# Editing a minibinder against RNA polymerase subunit sigma-54

The target is RNA polymerase subunit sigma-54 from Rhodospirillales.

Target sequence: MTINLQFTCRDFPPPILAEDRIRERVERLERLYPRMISLYVVAEQVQRRHHKGTLYVFRLDASMPGKEIAVNRGHADKHAHEDFFVAMRDSFNALERSLKTFTEKQARDVKTRAARPQSAKGIIPL

Starting binder sequence: PSRHERIIMIEMRKIRRLNRLMERELAKIKPSPDKSEDKDIEFGDRLLKVQMKYWRKIKKAERKMQ

Backbone model:
């Protein structure tokens, strides 16, 4: 693993398997997206209104050349779940979808620029 | 010993017992022979439920010592 990976559980102890499972997901991301520079992973606990249970939320911030791609930046609580490893899976799956969309758009933009012909200038020597 | 020192001794004894009970419960949870992602997630979450149960009790005991 070559990227800068940071993982933090905010205000609760890291679950026994969490680091190992995050490393597995990140190694897959590195194979699919080798230009990724860093990934910040934060796990938090949030409360639902009128619900006794705690939900887990993952906040992911991936640095790509020229772009930062995030899951749950700011106050978003997408893929919150009562089970920690379910929340992890769902949030990493969302990150993969966003990375795929970004890289496919980038590939289309390169193809469009490369397809444009350039003007030729001719010089006829004596 | 002072009243505060007695509280510390009582709560530290509780914390040591809570850690022993937690380790005993964790040891009973075995991974599934089915290596599917769903079963691996269930295993991790079962371990975590035990960790959080005892962590909350330990934090309560720690607050009493302050």
């Amino acid at each position: 693993m070559t990227i800068n990976l940071q993982f933090t559980c905010r205000d609760f102890p890291p679950p026994i398997l969490a680091e190992d499972r995050i490393r597995e997901r990140v190694e897959r991301l590195e194979r699919l997206y080798p230009r990724m520079i860093s990934l910040y992973v934060v796990a938090e606990q949030v409360q639902r209104r009128h619900h006794k249970g705690t939900l887990y939320v993952f906040r992911l911030d991936a640095s790509m050349p020229g772009k930062e791609i995030a899951v749950n930046r700011g106050h978003a609580d997408k893929h919150a779940h009562e089970d920690f490893f379910v929340a992890m899976r769902d949030s990493f799956n969302a990150l993969e979808r966003s990375l795929k969309t970004f890289t496919e758009k980038q590939a289309r933009d390169v193809k469009t620029r490369a397809a444009r012909p350039q003007s030729a200038k001719g010089i006829i020597p004596l | 010993p002072s009243r505060h020192e007695r509280i510390i001794m009582i709560e530290m004894r509780k914390i040591r017992r809570l850690n022993r009970l937690m380790e005993r419960e964790l040891a009973k949870i075995k991974p599934s022979p089915d290596k599917s992602e769903d079963k691996d997630i269930e295993f991790g979450d079962r371990l975590l439920k035990v960790q959080m149960k005892y962590w909350r009790k330990i934090k309560k005991a720690e607050r009493k010592m302050q």

All structures and binding outcomes here were predicted computationally, and none was measured in an experiment.

## Ile41Gln, Phe43Tyr and Leu48Tyr

The first mutant changed three residues on the second helix of the starting binder, which served as the template (the best design so far). Ile41 lay against target Phe85, Val86 and Arg89, Phe43 against target Leu17, and Leu48 against target Pro15, Tyr56 and Phe84.

Predicted affinity was far lower, and the binder could not be placed reliably. Each edit put a polar group into a largely greasy contact, which may have been costly, but none could be blamed individually.

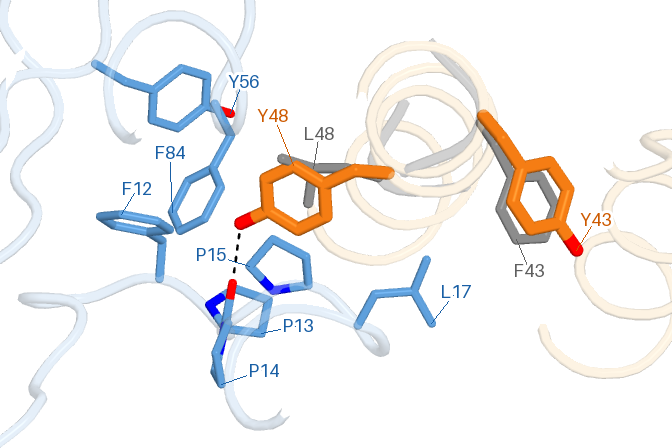
Leu48Tyr and Phe43Tyr near target Pro15, Leu17, Tyr56 and Phe84, with old side chains gray, new ones orange and target residues blue. In every panel, a dashed line is a polar contact in that particular model; the text goes by what most predictions agree on, which may be fewer bonds.

## Leu26Ala, Phe43Tyr and Gly44Ser

Leu26, on the binder's first helix, touched target Ile16. Phe43 met target Leu17, while Gly44 only grazed target Leu17 and Phe85.

Together the edits were predicted to weaken binding greatly. Tyr43 still reached target Leu17 and Ser44 met target Phe85, but Ala26 had no lasting contact, and binder Ile41 and Met52 lost touch with target Val86 and Phe12, respectively. Reduced hydrophobic packing was a plausible cause.

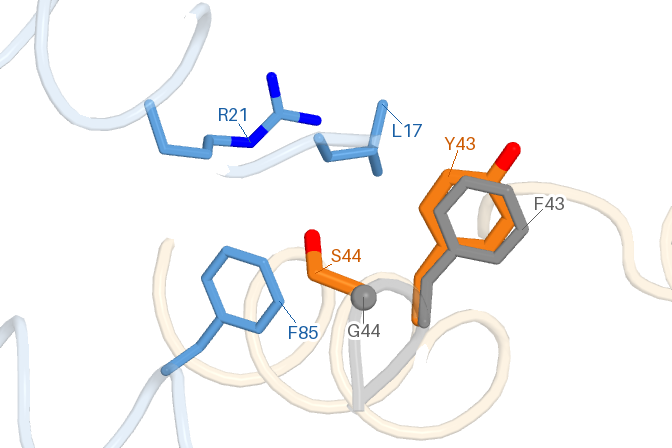
Gly44Ser and Phe43Tyr beside target Leu17, Arg21 and Phe85.

## Glu37Trp, Gly44Ile and Leu47Phe

In the template, Glu37 formed a salt bridge with target Arg25 and leaned on target Arg89. Gly44 skimmed target Leu17 and Phe85, and Leu47 rested on that same leucine.

The modelled interaction got much weaker, with no dependable binding arrangement. Removing a charge pair while enlarging three side chains may have cost both attraction and fit.

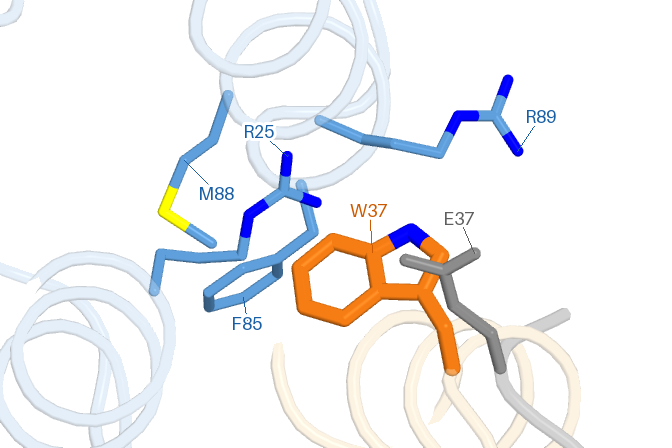
Glu37Trp with target Arg25, Phe85, Met88 and Arg89.

## Leu47Ala

This mutant shortened only Leu47, the second-helix residue in contact with target Leu17.

That was predicted to be very harmful, and the binder's position became uncertain. Alanine suits a helix well, so the likelier problem was lost hydrophobic bulk, either against the target's loop or in supporting the binder's own fold.

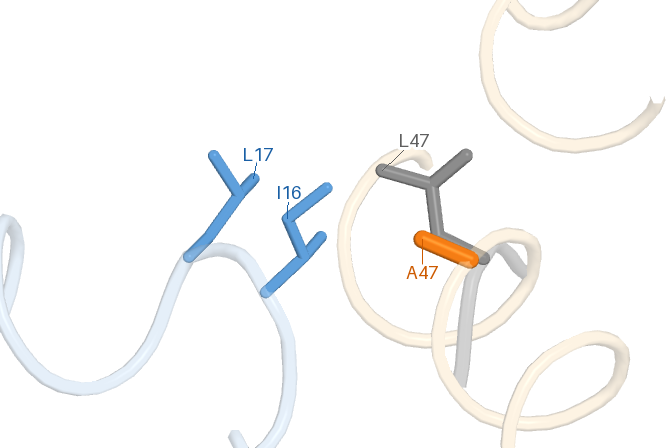
Leu47Ala next to target Ile16 and Leu17.

## Gly44Thr

With no side chain, binder Gly44 made only glancing contact with target Leu17 and Phe85.

Threonine left predicted affinity about the same, so the starting design remained the template. Thr44 did settle against both target residues, and binder Gln51 gained a hydrogen bond to the backbone of target Pro14. However, binder Asp45 lost its hydrogen bonds to the backbone of target Phe84 and Phe85, perhaps cancelling the gain.

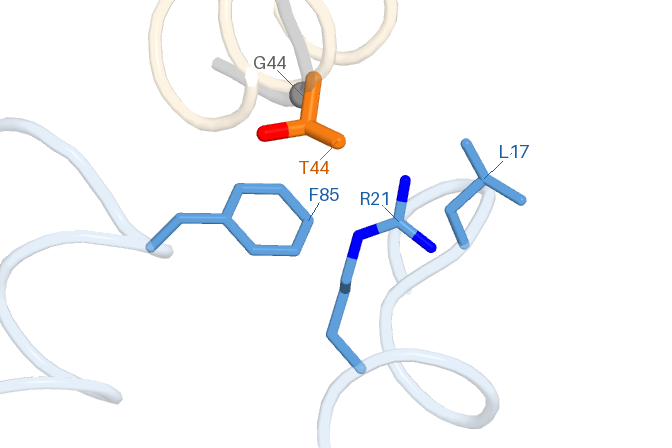
Gly44Thr among target Leu17, Arg21 and Phe85.

## Leu26Gln, Ile41Gly and Gly44Leu

Leu26 covered target Ile16, Ile41 sat against target Phe85, Val86 and Arg89, and Gly44 hardly reached target Leu17 and Phe85.

This combination was predicted to diminish binding sharply, and it gave no trustworthy complex. Glutamine made one hydrophobic contact polar, while glycine at 41 removed another and could have loosened the helix. Any separate effect of Leu44 was impossible to read.

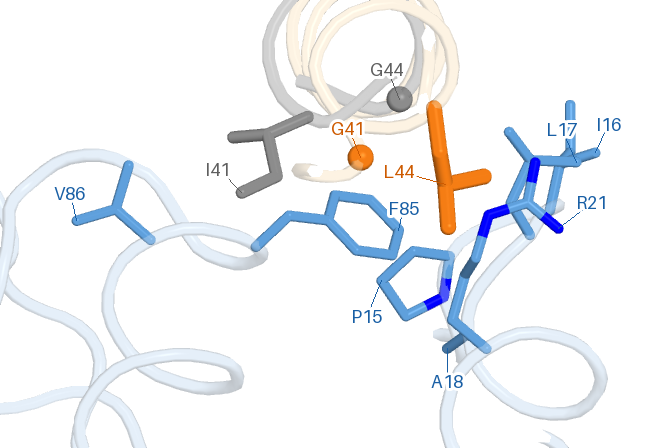
Ile41Gly and Gly44Leu, overlaid on the earlier design's pose, near target Ile16, Leu17, Arg21, Phe85 and Val86.

## Gly44Leu

Here leucine alone replaced Gly44, the binder residue that brushed target Leu17 and Phe85.

Predicted affinity was higher, and this mutant became the template. Leu44 nestled against target Leu17, Arg21 and Phe85, and binder Gln51 added a hydrogen bond to the backbone of target Pro14. Leucine probably filled an empty hydrophobic space, and it also favors a helix more than glycine does. The gain came despite some lost contacts, including binder Phe43 with target Leu17 and binder Ile41 with target Val86.

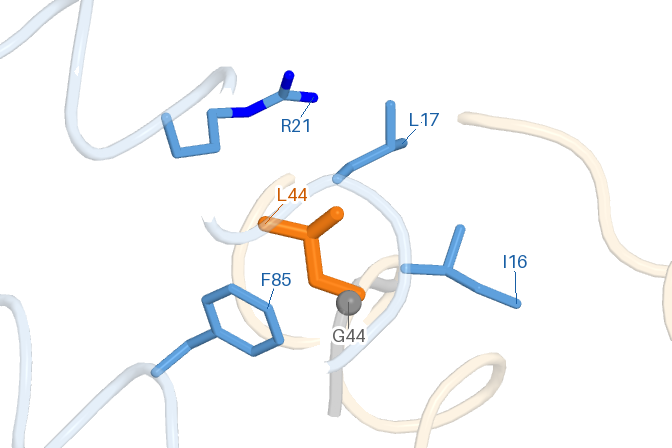
Gly44Leu with target Ile16, Leu17, Arg21 and Phe85.

## Glu37Asn, Asp38Glu and Asp40Ala

Three acidic residues on the binder's second helix formed salt bridges: Glu37 with target Arg25, Asp38 with target Arg89, and Asp40 with target Arg21.

Changing them together was predicted to weaken binding severely. Asn37 hydrogen-bonded to target Arg21 and Ala40 only grazed it, while Glu38 kept its charge but found no regular partner. All three bridges were gone, which suggested that these arginines need acids that are well placed.

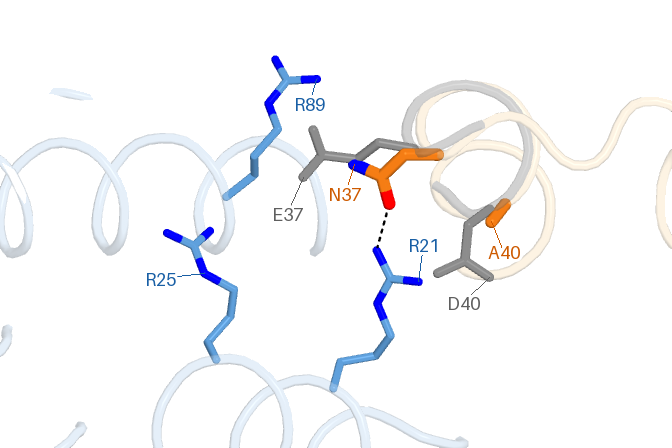
Glu37Asn and Asp40Ala facing target Arg21, Arg25 and Arg89.

## Leu44Ile

The template's Leu44, in contact with target Leu17, Arg21 and Phe85, was swapped for its isomer.

Predicted affinity fell a long way, and no convincing placement remained. With size and hydrophobicity essentially unchanged, shape was the likely issue. Isoleucine branches right beside the backbone, where it may crowd the site. Threonine branches there too, but is smaller and had been tolerated in place of glycine.

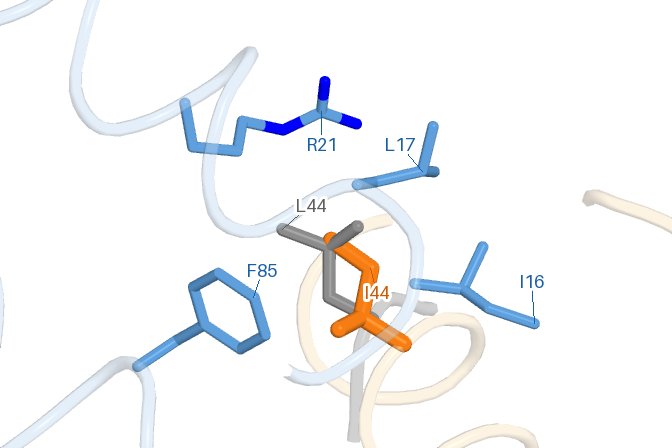
Leu44Ile amid target Ile16, Leu17, Arg21 and Phe85.

## Asp40Trp, Ile41Phe and Trp55Ile

Binder Asp40 paired with target Arg21, Ile41 touched target Phe85 and Arg89, and Trp55 lay over target Phe12 and Pro13.

The edits were predicted to be very harmful, leaving the complex poorly defined. A lost salt bridge, crowding from two adjacent aromatic side chains and a smaller surface at 55 could each have contributed.

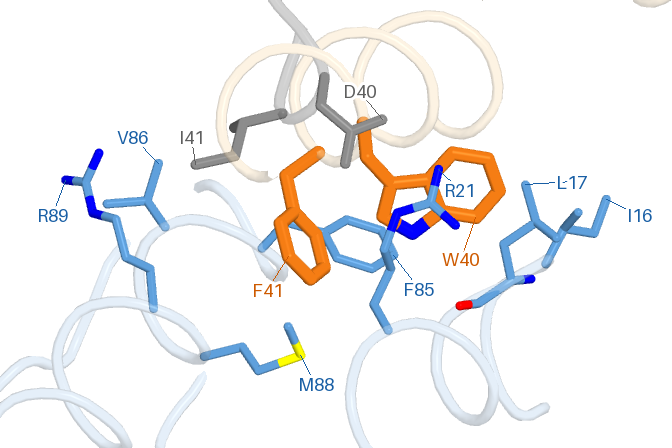
Ile41Phe and Asp40Trp, superimposed on the earlier design's pose, near target Leu17, Arg21, Phe85, Val86 and Arg89.

## Leu26Ala

This time the only edit was at Leu26, the first helix's contact with target Ile16.

The modelled interaction got weaker. Ala26 no longer held on to the target, and a regained contact between binder Asp45 and target Phe85 did not make up for it. A methyl group was apparently too short to cover target Ile16.

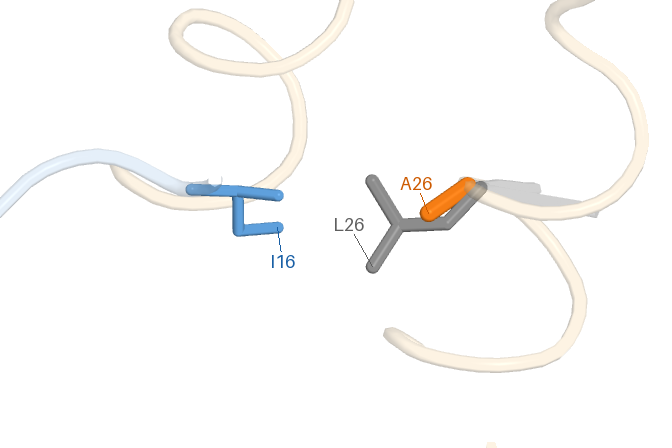
Leu26Ala opposite target Ile16.

## Asp40Gly, Ile41Lys and Gln51Lys

Asp40 bridged to target Arg21, and Ile41 rested on target Phe85 and Arg89. Gln51 lay along target Pro15 and Ile16 and hydrogen-bonded to the backbone of target Pro14 and Ile16.

Predicted affinity was much lower, and the binder had no clear position. Removing an acid and adding a lysine near the target's arginines probably worsened the electrostatics. Lysine at 51 also could not both donate and accept hydrogen bonds as glutamine's amide does.

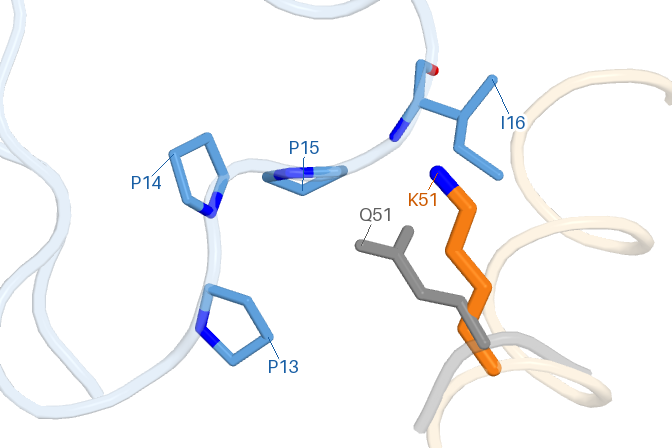
Gln51Lys, laid onto the earlier design's pose, beside target Pro13, Pro14, Pro15 and Ile16.

## Asp40His, Leu44Phe and Leu47Lys

In the template, Asp40 paired with target Arg21, and Leu44 fitted among target Leu17, Arg21 and Phe85. Leu47 now only brushed target Ile16 and Leu17.

These edits were predicted to diminish binding drastically, with no reliable complex to inspect. Possible causes were the missing negative charge, a ring too large for position 44, and a new charge beside a hydrophobic loop.

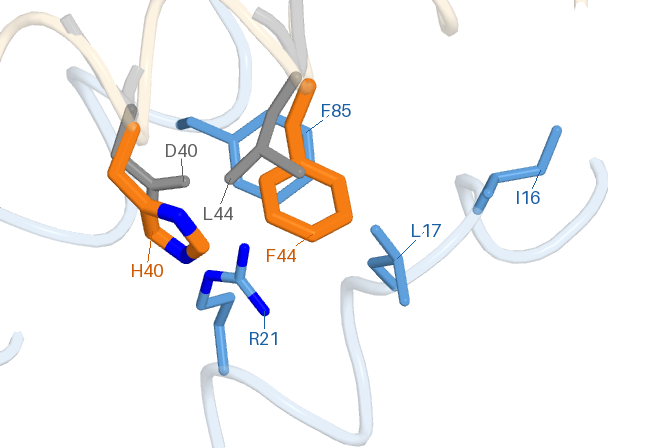
Leu44Phe and Asp40His, overlaid on the earlier design's pose, with target Ile16, Leu17, Arg21 and Phe85.

## Glu23Arg, Lys30Arg and Leu48Phe

Neither Glu23 on the binder's first helix nor Lys30 in its loop had a consistent target contact. Leu48 touched target Pro15 and Phe84.

The mutant was predicted to strengthen binding and became the template, carrying all three edits forward. Phe48 reached target Phe12, Pro15, Tyr56 and Phe84. Binder Ile41 regained target Val86, and binder Asp45 again hydrogen-bonded to the backbone of target Phe84 and Phe85. Since neither new arginine engaged the target, a ring fitting this aromatic patch was an appealing explanation, but no mutant isolated that edit.

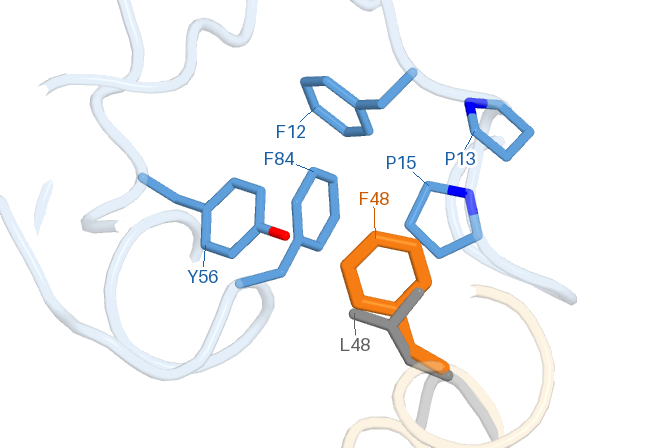
Leu48Phe among target Phe12, Pro13, Pro15, Tyr56 and Phe84.

## Leu47Val, Met52Arg and Lys59Glu

Along the binder's second helix, Leu47 skimmed target Ile16, Met52 lay against target Phe12 and Pro13, and Lys59 had no regular partner on the target.

The modelled interaction got far weaker. Val47 did contact target Ile16, but Arg52 only grazed target Tyr56, and Glu59 stayed unengaged. Binder Leu26 also lost target Ile16, and binder Trp55 lost target Phe12, so the grip on that loop seemed to have loosened in several places.

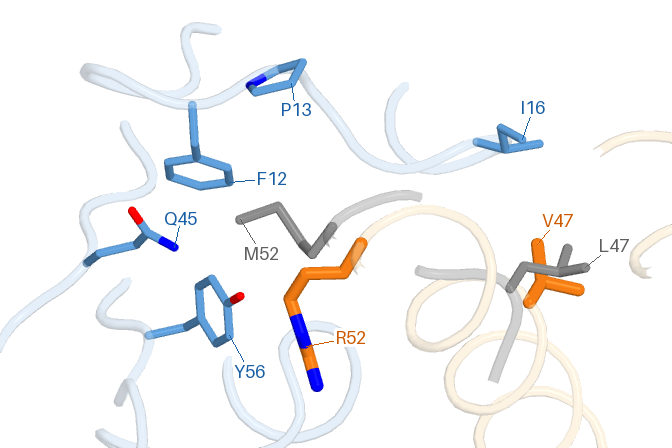
Met52Arg and Leu47Val near target Phe12, Pro13, Ile16 and Tyr56.

## Phe48Asp

Aspartate replaced binder Phe48, whose ring touched target Phe12, Pro15, Tyr56 and Phe84.

The edit was predicted to be roughly harmless, and the template kept Phe48. Asp48 still met target Pro15 and hydrogen-bonded to target Tyr56. Binder Lys49 gained a hydrogen bond to the backbone of target Glu82, although binder Gln51 lost its packing against target Pro15 and Ile16. The new polar bonds may have offset the lost packing. Either way, an aromatic ring at 48 did not appear essential.

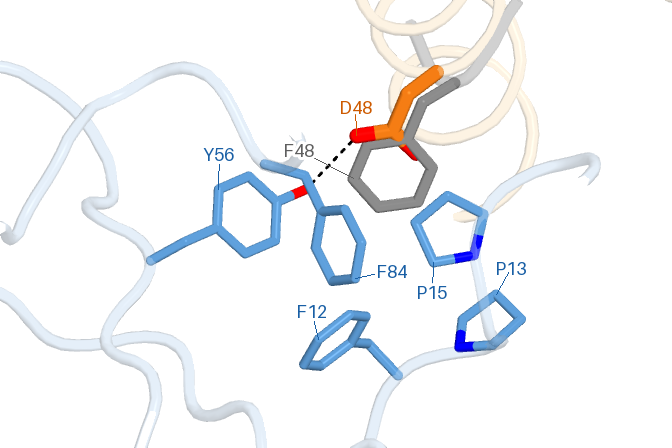
Phe48Asp with target Phe12, Pro13, Pro15, Tyr56 and Phe84.

## Met52Arg

This mutant changed only Met52, the binder's flexible, nonpolar contact with target Phe12 and Pro13.

Arginine was predicted to weaken binding. It left both partners and merely brushed target Tyr56, and the salt bridge from binder Lys49 to target Asp83 also disappeared. A charged tip probably suited this hydrophobic surface poorly. The drop was smaller than with Leu47Val and Lys59Glu included, so one or both of those likely added harm.

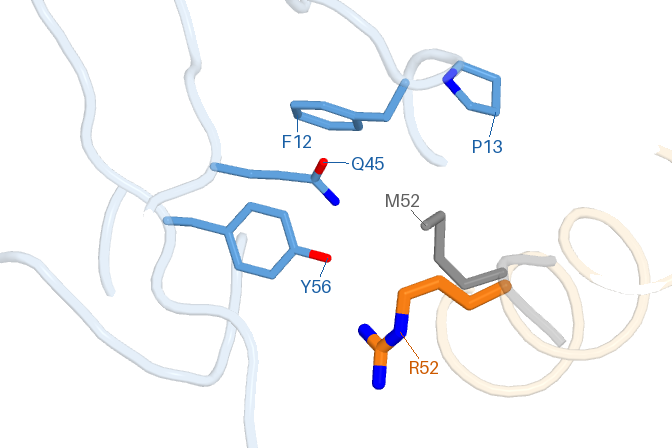
Met52Arg near target Phe12, Pro13, Gln45 and Tyr56.

## Met22Ala

Met22 sat on the binder's first helix and made no lasting contact with the target.

Predicted affinity was essentially unchanged, and the edit was not carried forward. Ala22 also stayed clear of the target, and the only contact lost was between binder Ile41 and target Val86. A helix-friendly replacement away from the interface probably had little to disturb.

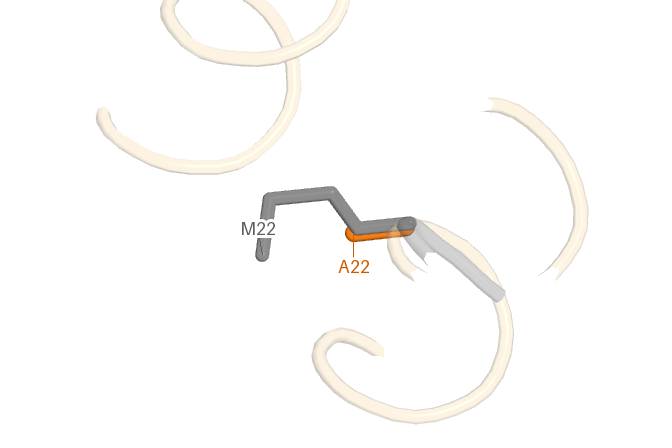
Met22Ala, with no target residue close enough to be drawn.

## Leu44Lys, Phe48Lys and Lys49Asn

Binder Leu44 touched target Leu17, Arg21 and Phe85, and Phe48 touched target Phe12, Pro15, Tyr56 and Phe84. Lys49 formed a salt bridge with target Asp83.

Predicted affinity was far lower, and no credible complex emerged. The edits put positive charges into two hydrophobic sites, one beside target Arg21, and removed a charge pair. Their individual costs could not be separated.

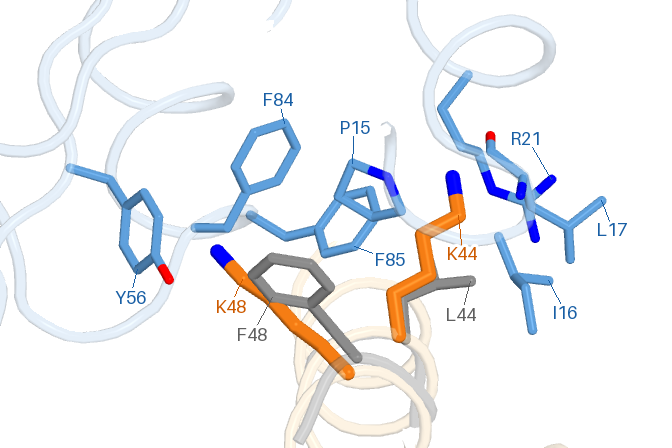
Phe48Lys and Leu44Lys, superimposed on the earlier design's pose, near target Pro15, Leu17, Arg21, Tyr56, Phe84 and Phe85.

## The final design and what the target wants

The best design combined Gly44Leu with Glu23Arg, Lys30Arg and Leu48Phe. Its predicted affinity was much higher than the starting binder's, and its interface was modelled with confidence.

Final binder sequence: PSRHERIIMIEMRKIRRLNRLMRRELAKIRPSPDKSEDKDIEFLDRLFKVQMKYWRKIKKAERKMQ

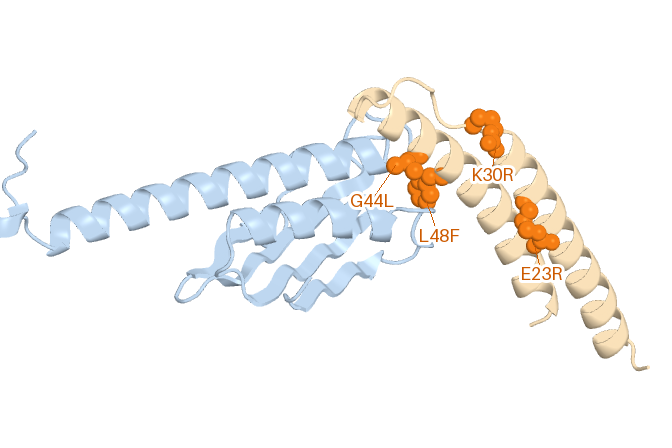
The whole final complex, with the target pale blue, the binder pale orange and the side chains that differ from the start as orange spheres.

The predictions favored a binder whose second helix laid hydrophobic side chains across the target's Phe12 to Leu17 loop and its Phe84 to Val86 stretch. Single edits gave the clearest evidence: leucine at 44 over glycine or isoleucine, leucine over alanine at 26 and 47, and methionine over arginine at 52. Position 48 was more forgiving, with phenylalanine's packing and aspartate's hydrogen bond faring about equally. Binder Ile41 and Trp55 completed the nonpolar surface, though they were only changed alongside other residues.

Around that surface, the predictions favored keeping binder Glu37, Asp38 and Asp40 opposite target Arg25, Arg89 and Arg21, and binder Lys49 opposite target Asp83, again on evidence from combined edits. Binder Asp45 and Gln51 supplied hydrogen bonds to the target's backbone. The changes to avoid, by these predictions, were stripping the acidic cluster, trimming Leu26 or Leu47 to alanine, putting isoleucine at 44, and bringing positive charges onto the hydrophobic face.